# Reading a nanobody interface, one replacement at a time

A phenylalanine sits in a loop of the target, an antibiotic biosynthesis monooxygenase from Luteibacter, with a glutamate two positions away. Nearby helices and a strand add greasy and acidic side chains. What should a nanobody offer such a surface?

Target: MARTFVVGVRLLAGSREEDVVERIRDALNIAREKGLMTRKDIYISRTEAGHILVIAELSSVRSIEAMDEDPDLQEAISRISGVAEAFPLHTLIEFSAARVTFEAIGP

Starting nanobody: EVQLVESGGGLVQPGGSLRLSCAASGGIRSYYYIGWFRQAPGKEREFVAAISWSNGRTAYADSVKGRFTISADNSKNTAYLQMNSLKPEDTAVYYCAKILWGYPFDWGQGTLVTVSS

Predicted complex (target, then binder):
């Protein structure tokens, strides 16, 4: 069963947003090539605090486990971890408001 | 064999304390959180606490804030959950899990905590 995942990503000090986004897209594209993501669009946005929000569709609940076991994805995720860090979504200040918006990061 | 092994559960009186351990048999990637979850009889598994393996950032469920403390010893590949001021409603099987991008996986077998007179 396909599953939407939503993740918050914080830039590490000295990192550029463009570089972080590129590494995230590279990892998700590898996952899609391996059948771990569906063909639906990947949505990447900027939060009010300057963090990155990623919304995408996994092929199944087991896709994360499969990513953890795949050497190409281990390397791709490691490249993200050198410039960014995932963080708990509920700590986003935007989610304490009744209505929230995020700035799309796109071409 | 299970990658994560919980220990430290037991029977404790209300107001008491317990310390749970979550020992990993292999290395934990720096970009994971390690989290504790619990499941009471007849209820869904719920989040308790998590810690970043890289920088020690923590998160807690509202129901345990101020009473529970999560910590990590990276040199021992072990996360700990210090549970103070325990209440009967804390009775549950406690599980630890790896967390990648907010998604928990590779659950341990669980350790039972019973808070009763």
């Amino acid at each position: 069963m396909a599953r939407t995942f939503v993740v918050g990503v914080r830039l590490l000090a000295g990192s550029r947003e463009e570089d972080v986004v590129e590494r995230i897209r590279d990892a998700l594209n590898i996952a899609r090539e391996k059948g771990l993501m569906t063909r639906k669009d990947i949505y990447i946005s900027r939060t009010e605090a300057g963090h990155i929000l990623v919304i995408a569709e996994l092929s199944s609940v087991r896709s994360i486990e499969a990513m953890d076991e795949d050497p190409d994805l281990q390397e791709a995720i490691s490249r993200i971890s050198g410039v960014a860090e995932a963080f708990p979504l509920h700590t986003l200040i935007e989610f304490s408001a009744a209505r929230v918006t995020f700035e799309a990061i796109g071409p | 064999e299970v990658q994560l092994v919980e220990s430290g559960g037991g029977l404790v009186q209300p107001g008491g304390s317990l310390r749970l351990s979550c020992a990993a048999s292999g290395g934990i990637r720096s970009y994971y959180y390690i989290g504790w979850f619990r499941q009471a009889p007849g209820k869904e598994r719920e989040f308790v606490a998590a810690i970043s393996w890289s920088n020690g950032r923590t998160a807690y469920a509202d129901s345990v804030k101020g009473r529970f403390t999560i910590s990590a010893d990276n040199s021992k590949n072990t996360a700990y959950l210090q549970m103070n001021s325990l209440k009967p409603e804390d009775t549950a099987v406690y599980y630890c899990a790896k967390i990648l991008w907010g998604y928990p996986f590779d659950w341990g077998q669980g350790t039972l905590v019973t808070v009763s007179s």

Every structure here is computed, and every verdict on binding comes from a calculation on the modelled interface, not an experiment. Numbering runs sequentially along each chain, without an antibody scheme. Each step modifies the template, the best design so far.

## Step 1: L100W

What happens if the binder's L100, in CDR3, grows into tryptophan?

Prediction: Binding weakens. Leucine rests against target I64, whereas the tryptophan variant finds no reliable pose. The double ring may be too bulky here.

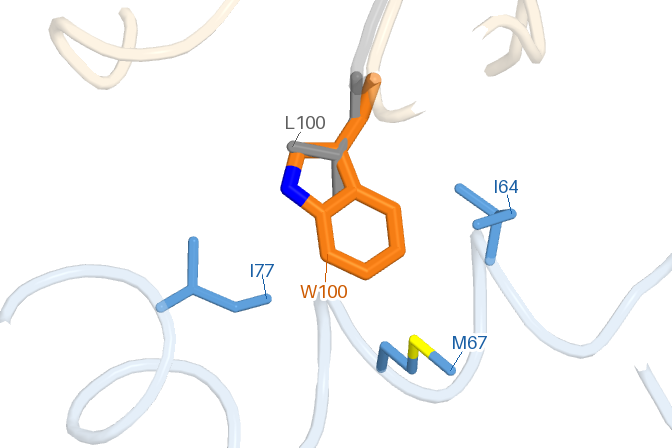
L100W overlaid on the template's pose, with the old side chain gray, the new one orange and target I64, M67 and I77 blue. Dashes in these pictures mark polar contacts in a single prediction; the description keeps to bonds found in a majority of the models.

## Step 2: Y103F and D106H

How does CDR3 fare with both Y103F and D106H?

Prediction: The pair is deleterious. In the template, Y103 touches target I64 and hydrogen-bonds to the backbone of V61, while D106 lies near the acidic E65 and D68. The variant has no dependable pose, and neither replacement can be blamed alone.

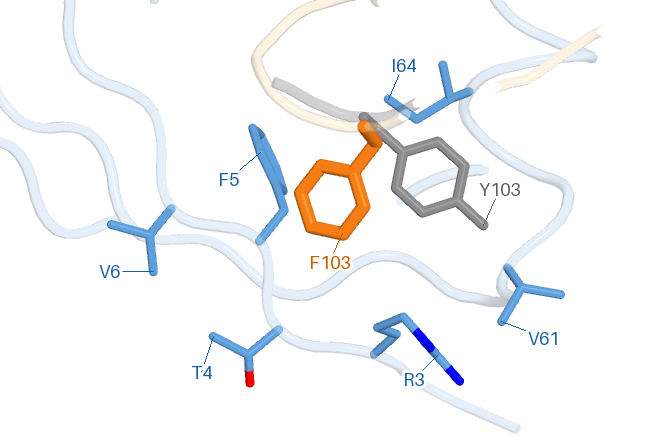
Y103F overlaid on the template's pose, near target F5, V61 and I64.

## Step 3: D106K

Suppose D106 alone becomes lysine?

Prediction: This is helpful. Aspartate faces like charges on target E65 and D68, while lysine forms a salt bridge with E65. Turning repulsion into attraction apparently outweighs losing the binder's Y103 bond to V61. K106 joins the template.

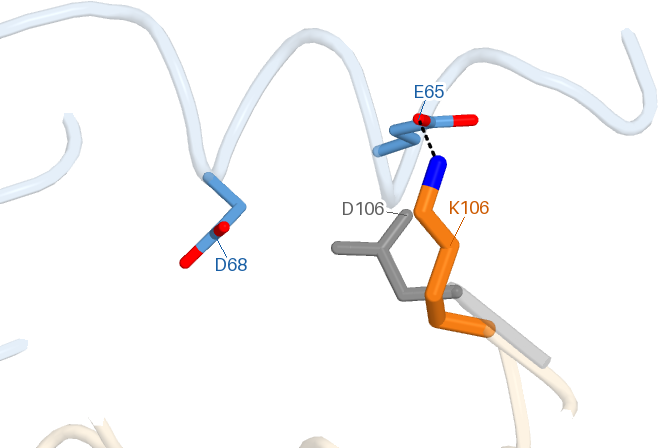
D106K beside target E65 and D68.

## Step 4: L100N

What about a polar asparagine at CDR3 position 100?

Prediction: L100N is harmful. Leucine now nestles against target I64 and I77, but asparagine leaves the pose uncertain. With tryptophan also faring badly, the spot seems to need both greasiness and moderate size.

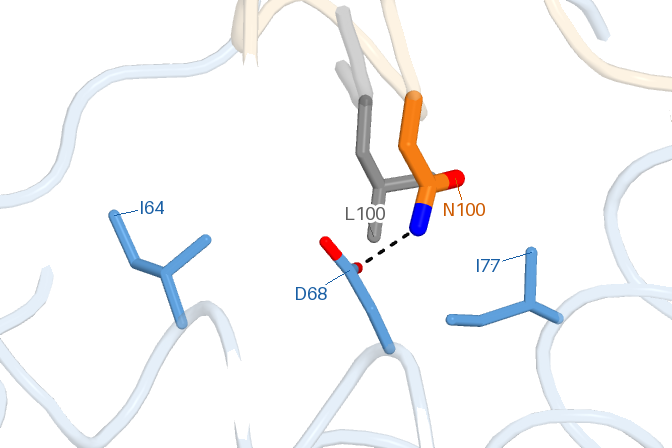
L100N near target I64, D68 and I77.

## Step 5: K106R

Does it matter whether lysine or arginine supplies the charge at 106?

Prediction: K106R is neutral. Arginine keeps the salt bridge to target E65, leans against that residue and also pairs with E69. The extra contacts bring no clear gain, suggesting that positive charge is what counts. The template keeps lysine.

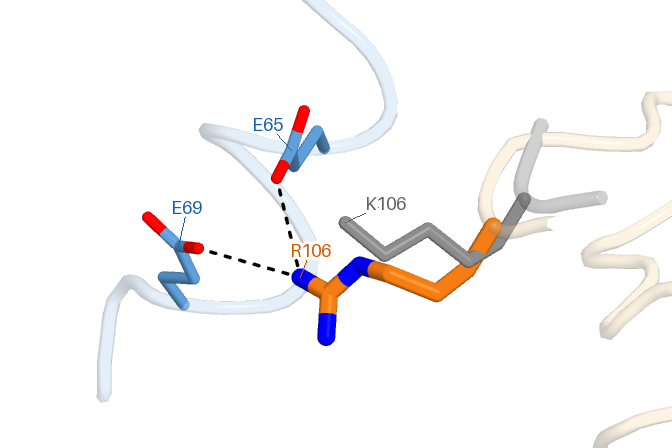
K106R with target E65 and E69.

## Step 6: W101K

What does lysine do in place of CDR3's W101?

Prediction: It weakens binding sharply. Tryptophan lies against target V7, I77 and I80, and with lysine no convincing pose emerges. Burying a charge among these hydrocarbon side chains is probably costly.

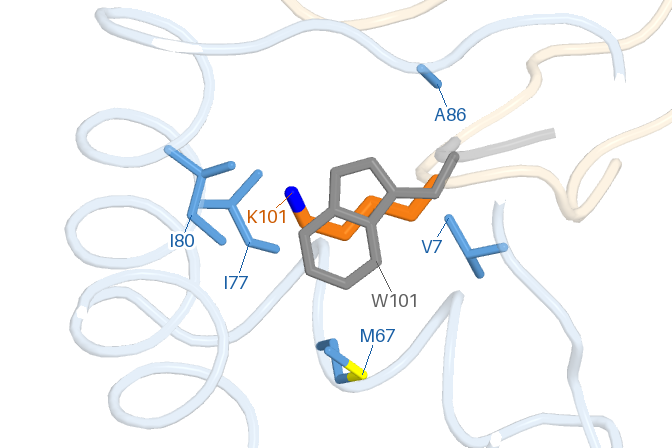
W101K overlaid on the template's pose, near target V7, I77 and I80.

## Step 7: S52N and W101F

Now combine S52N in CDR2 with W101F in CDR3: what follows?

Prediction: The variant is a better binder. Serine has no lasting contact, whereas N52 hydrogen-bonds to target E85. Phenylalanine gives up I80 but keeps a nonpolar ring against V7 and I77. The credit cannot be divided, and both replacements enter the template.

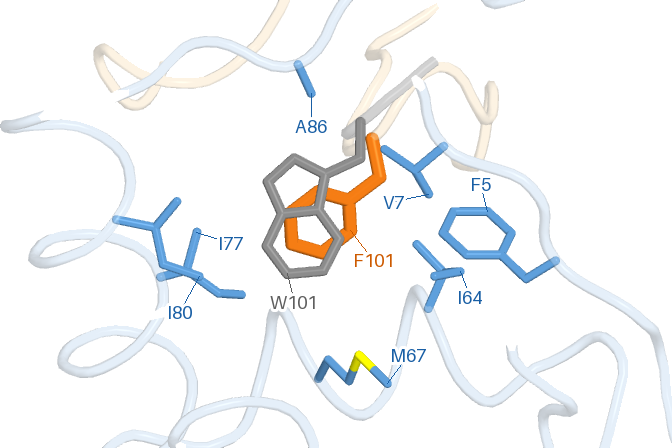
W101F among target V7, I77 and I80.

## Step 8: Y31F and K106T

What comes of pairing Y31F in CDR1 with K106T in CDR3?

Prediction: Binding weakens. Y31 lies along target I77, S78 and S81; F31 leaves S78 and adds I80, E85 and A86. T106 drops the salt bridge to E65.

The binder also shifts. Its S30, Y32 and K98 gain polar links to target S81, Q74 and D68 respectively, but R29 loses D68, and Y33 and N52 lose E85. The two replacements' effects cannot be separated.

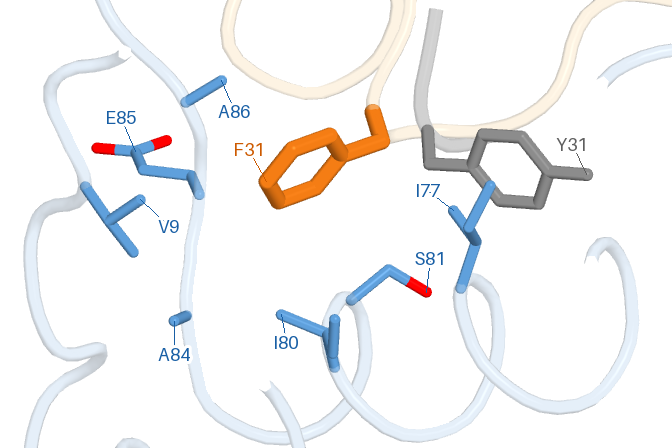
Y31F near target I77, I80, S81, E85 and A86.

## Step 9: K106H

And histidine at 106, with nothing else changed?

Prediction: K106H is deleterious. Histidine, shorter and mostly uncharged, holds no steady contact where lysine pairs with target E65. The binder's Y33 also loses E85, and its F47 loses H90. Again, positive charge appears to matter.

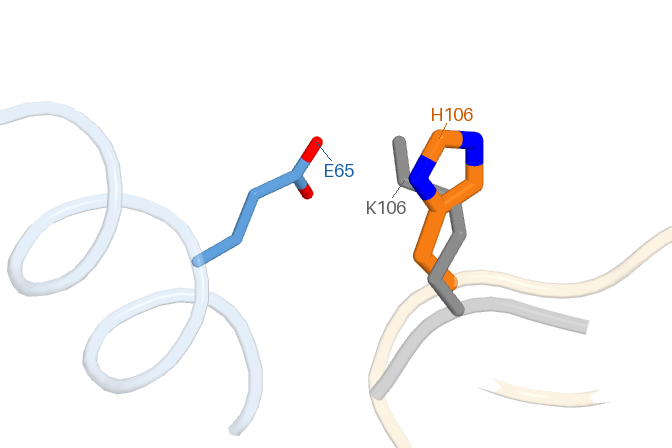
K106H beside target E65.

## Step 10: Y103R

How does arginine fare at CDR3 position 103?

Prediction: Y103R gives a poorer binder. In this template tyrosine rests on target F5, while arginine touches I64 instead. An aromatic ring probably suits these nonpolar neighbours better than a charge does.

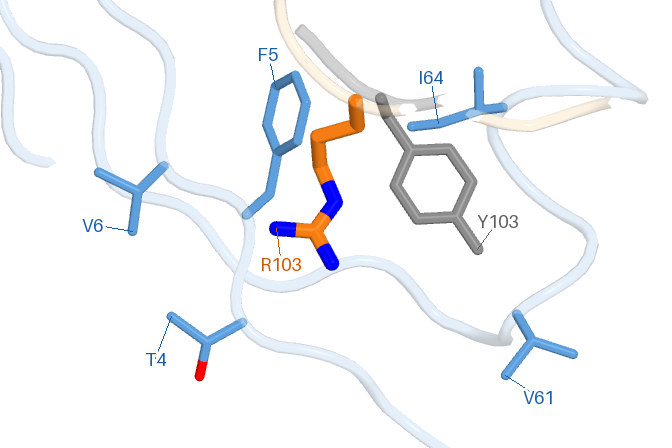
Y103R near target F5, V6 and I64.

## Step 11: Y32H

What if CDR1's Y32 becomes histidine?

Prediction: Binding strengthens. Both rings hydrogen-bond to target D68, but histidine lacks tyrosine's close packing against it, and the binder's R29 loses its salt bridge there. The contacts do not explain the gain. H32 is carried forward.

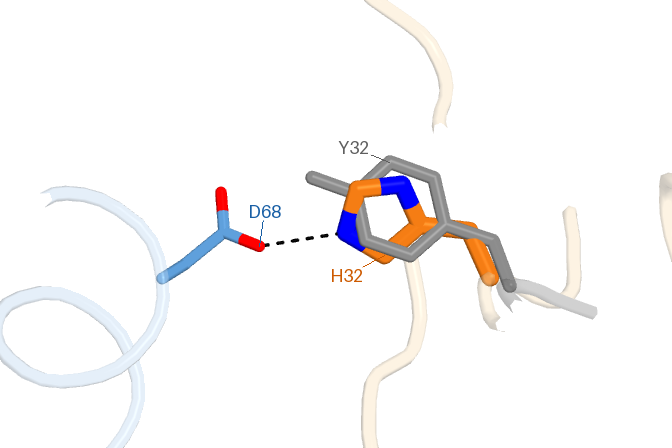
Y32H beside target D68.

## Step 12: Y33T

Next door in CDR1, what is the effect of Y33T?

Prediction: It is beneficial. Tyrosine's hydrogen bond to target E85 gives way to threonine's contact with F87. The binder's Y31 gains a hydrogen bond to D68 and touches Q74, while H32 settles against D68 and L100 leaves it. The smaller side chain may let CDR1 seat more closely. The template takes T33.

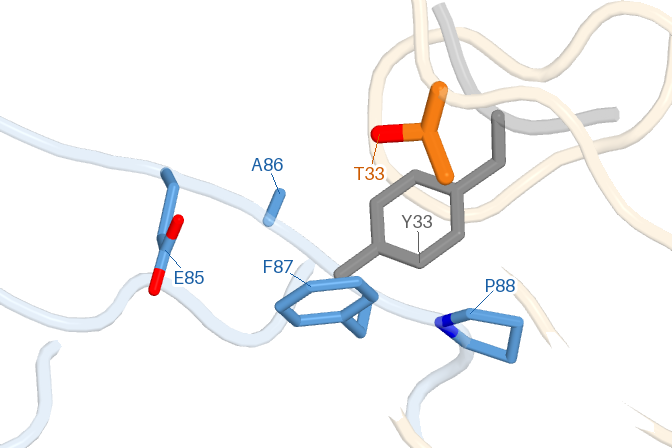
Y33T with target E85 and F87.

## Step 13: R57N

In CDR2, how does asparagine compare with R57?

Prediction: R57N strengthens binding. Arginine lies against target E85 and F87 and forms a salt bridge with E85. Asparagine keeps only the E85 contact, now with a hydrogen bond. A short, neutral donor may fit this loop more easily, though the contacts leave the cause open. N57 is kept.

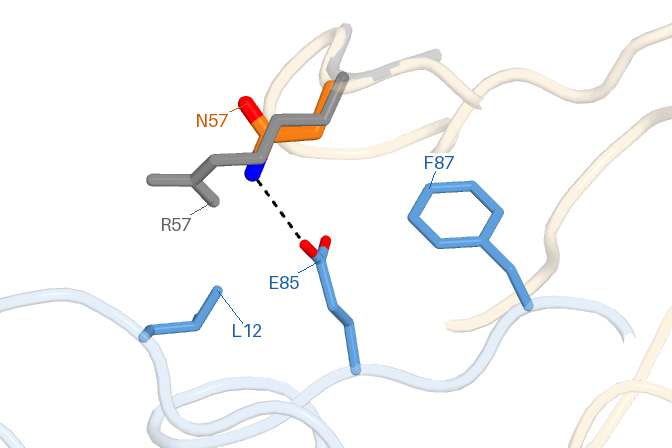
R57N near target L12, E85 and F87.

## Step 14: G102S

What happens when CDR3's G102 acquires a serine side chain?

Prediction: The replacement is very harmful. Glycine only grazes target A86, F87 and P88. Serine hydrogen-bonds to the F87 backbone, but the binder moves: H32, T33 and F47 lose their packing against target D68, F87 and P88 respectively. Glycine's small size or backbone freedom seems worth more than the new bond.

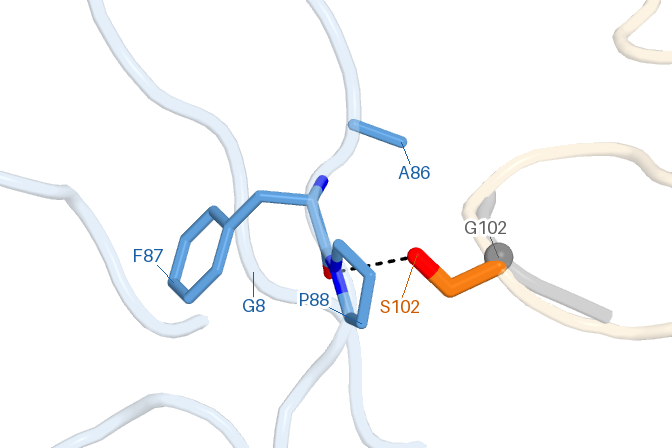
G102S against target A86, F87 and P88.

## Step 15: A59R and F105P

What about A59R in CDR2 together with F105P in CDR3?

Prediction: This is a much poorer binder. A59 tucks against target F87 and T91, and F105 covers I64, E65 and D68; the variant has no trustworthy pose. Arginine may crowd its site, or proline may remove ring contacts and distort the loop.

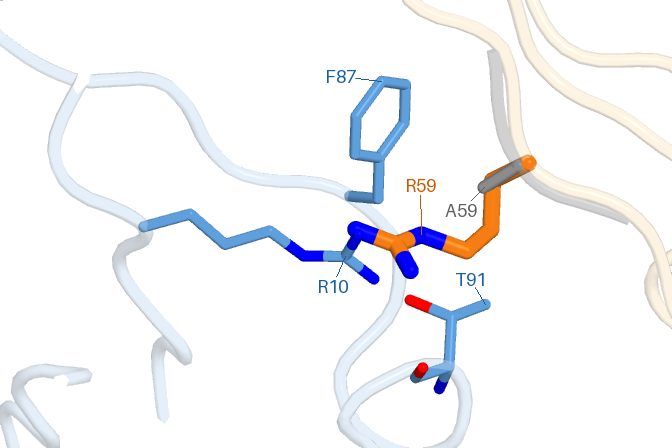
A59R overlaid on the template's pose, near target R10, F87 and T91.

## Step 16: F101S and Y103V

How does CDR3 respond to F101S with Y103V?

Prediction: The pair is strongly deleterious. F101 meets target V7, M67 and I77, while Y103 contacts F5, V6 and I64 and hydrogen-bonds to the V6 backbone. Without both rings the model cannot place the binder confidently. Lost nonpolar packing is the likely cause, though each share is unknown.

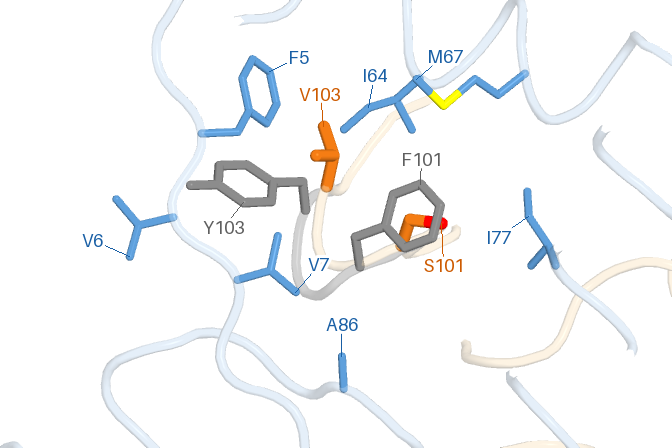
F101S and Y103V overlaid on the template's pose, near target F5, V6, V7, I64, M67 and I77.

## The resulting design

The best design is the template from step 13, carrying Y32H, Y33T, S52N, R57N, W101F and D106K. It is a far better predicted binder than the start, with a confidently modelled interface.

Final nanobody: EVQLVESGGGLVQPGGSLRLSCAASGGIRSYHTIGWFRQAPGKEREFVAAINWSNGNTAYADSVKGRFTISADNSKNTAYLQMNSLKPEDTAVYYCAKILFGYPFKWGQGTLVTVSS

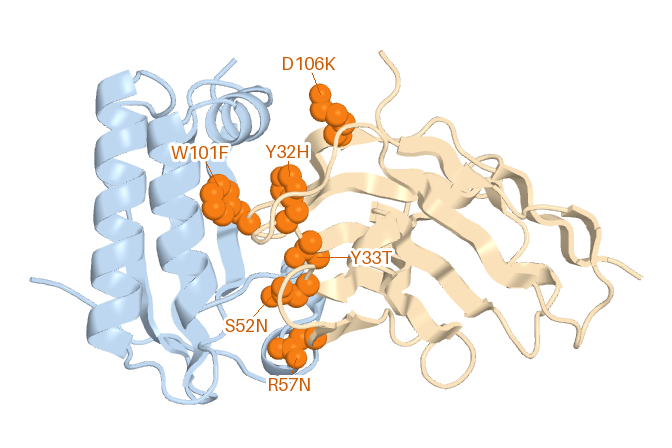
The final complex, with the target pale blue, the binder pale orange and side chains that differ from the start as orange spheres.

## What does this target want?

The predictions favor a nonpolar CDR3 core: a medium-sized leucine at 100 and aromatic rings at 101, 103 and 105, covering target F5, V6, V7, I64, M67 and I77. Position 102 does best left as glycine.

Around that core, they favor partners for the target's acids. Lysine or arginine at binder position 106 pairs with E65. R29, Y31 and H32 engage D68, with R29's salt bridge present again in the final model, and asparagines at 52, 55 and 57 hydrogen-bond to E85. The binder's small T33, A50 and A59 lie against target F87, while framework F47 covers P88, H90 and T91.

The predictions argue against charges at 101 or 103, tryptophan or asparagine at 100, and an acidic or uncharged residue at 106. They also warn against gaining one hydrogen bond at the price of the surrounding fit.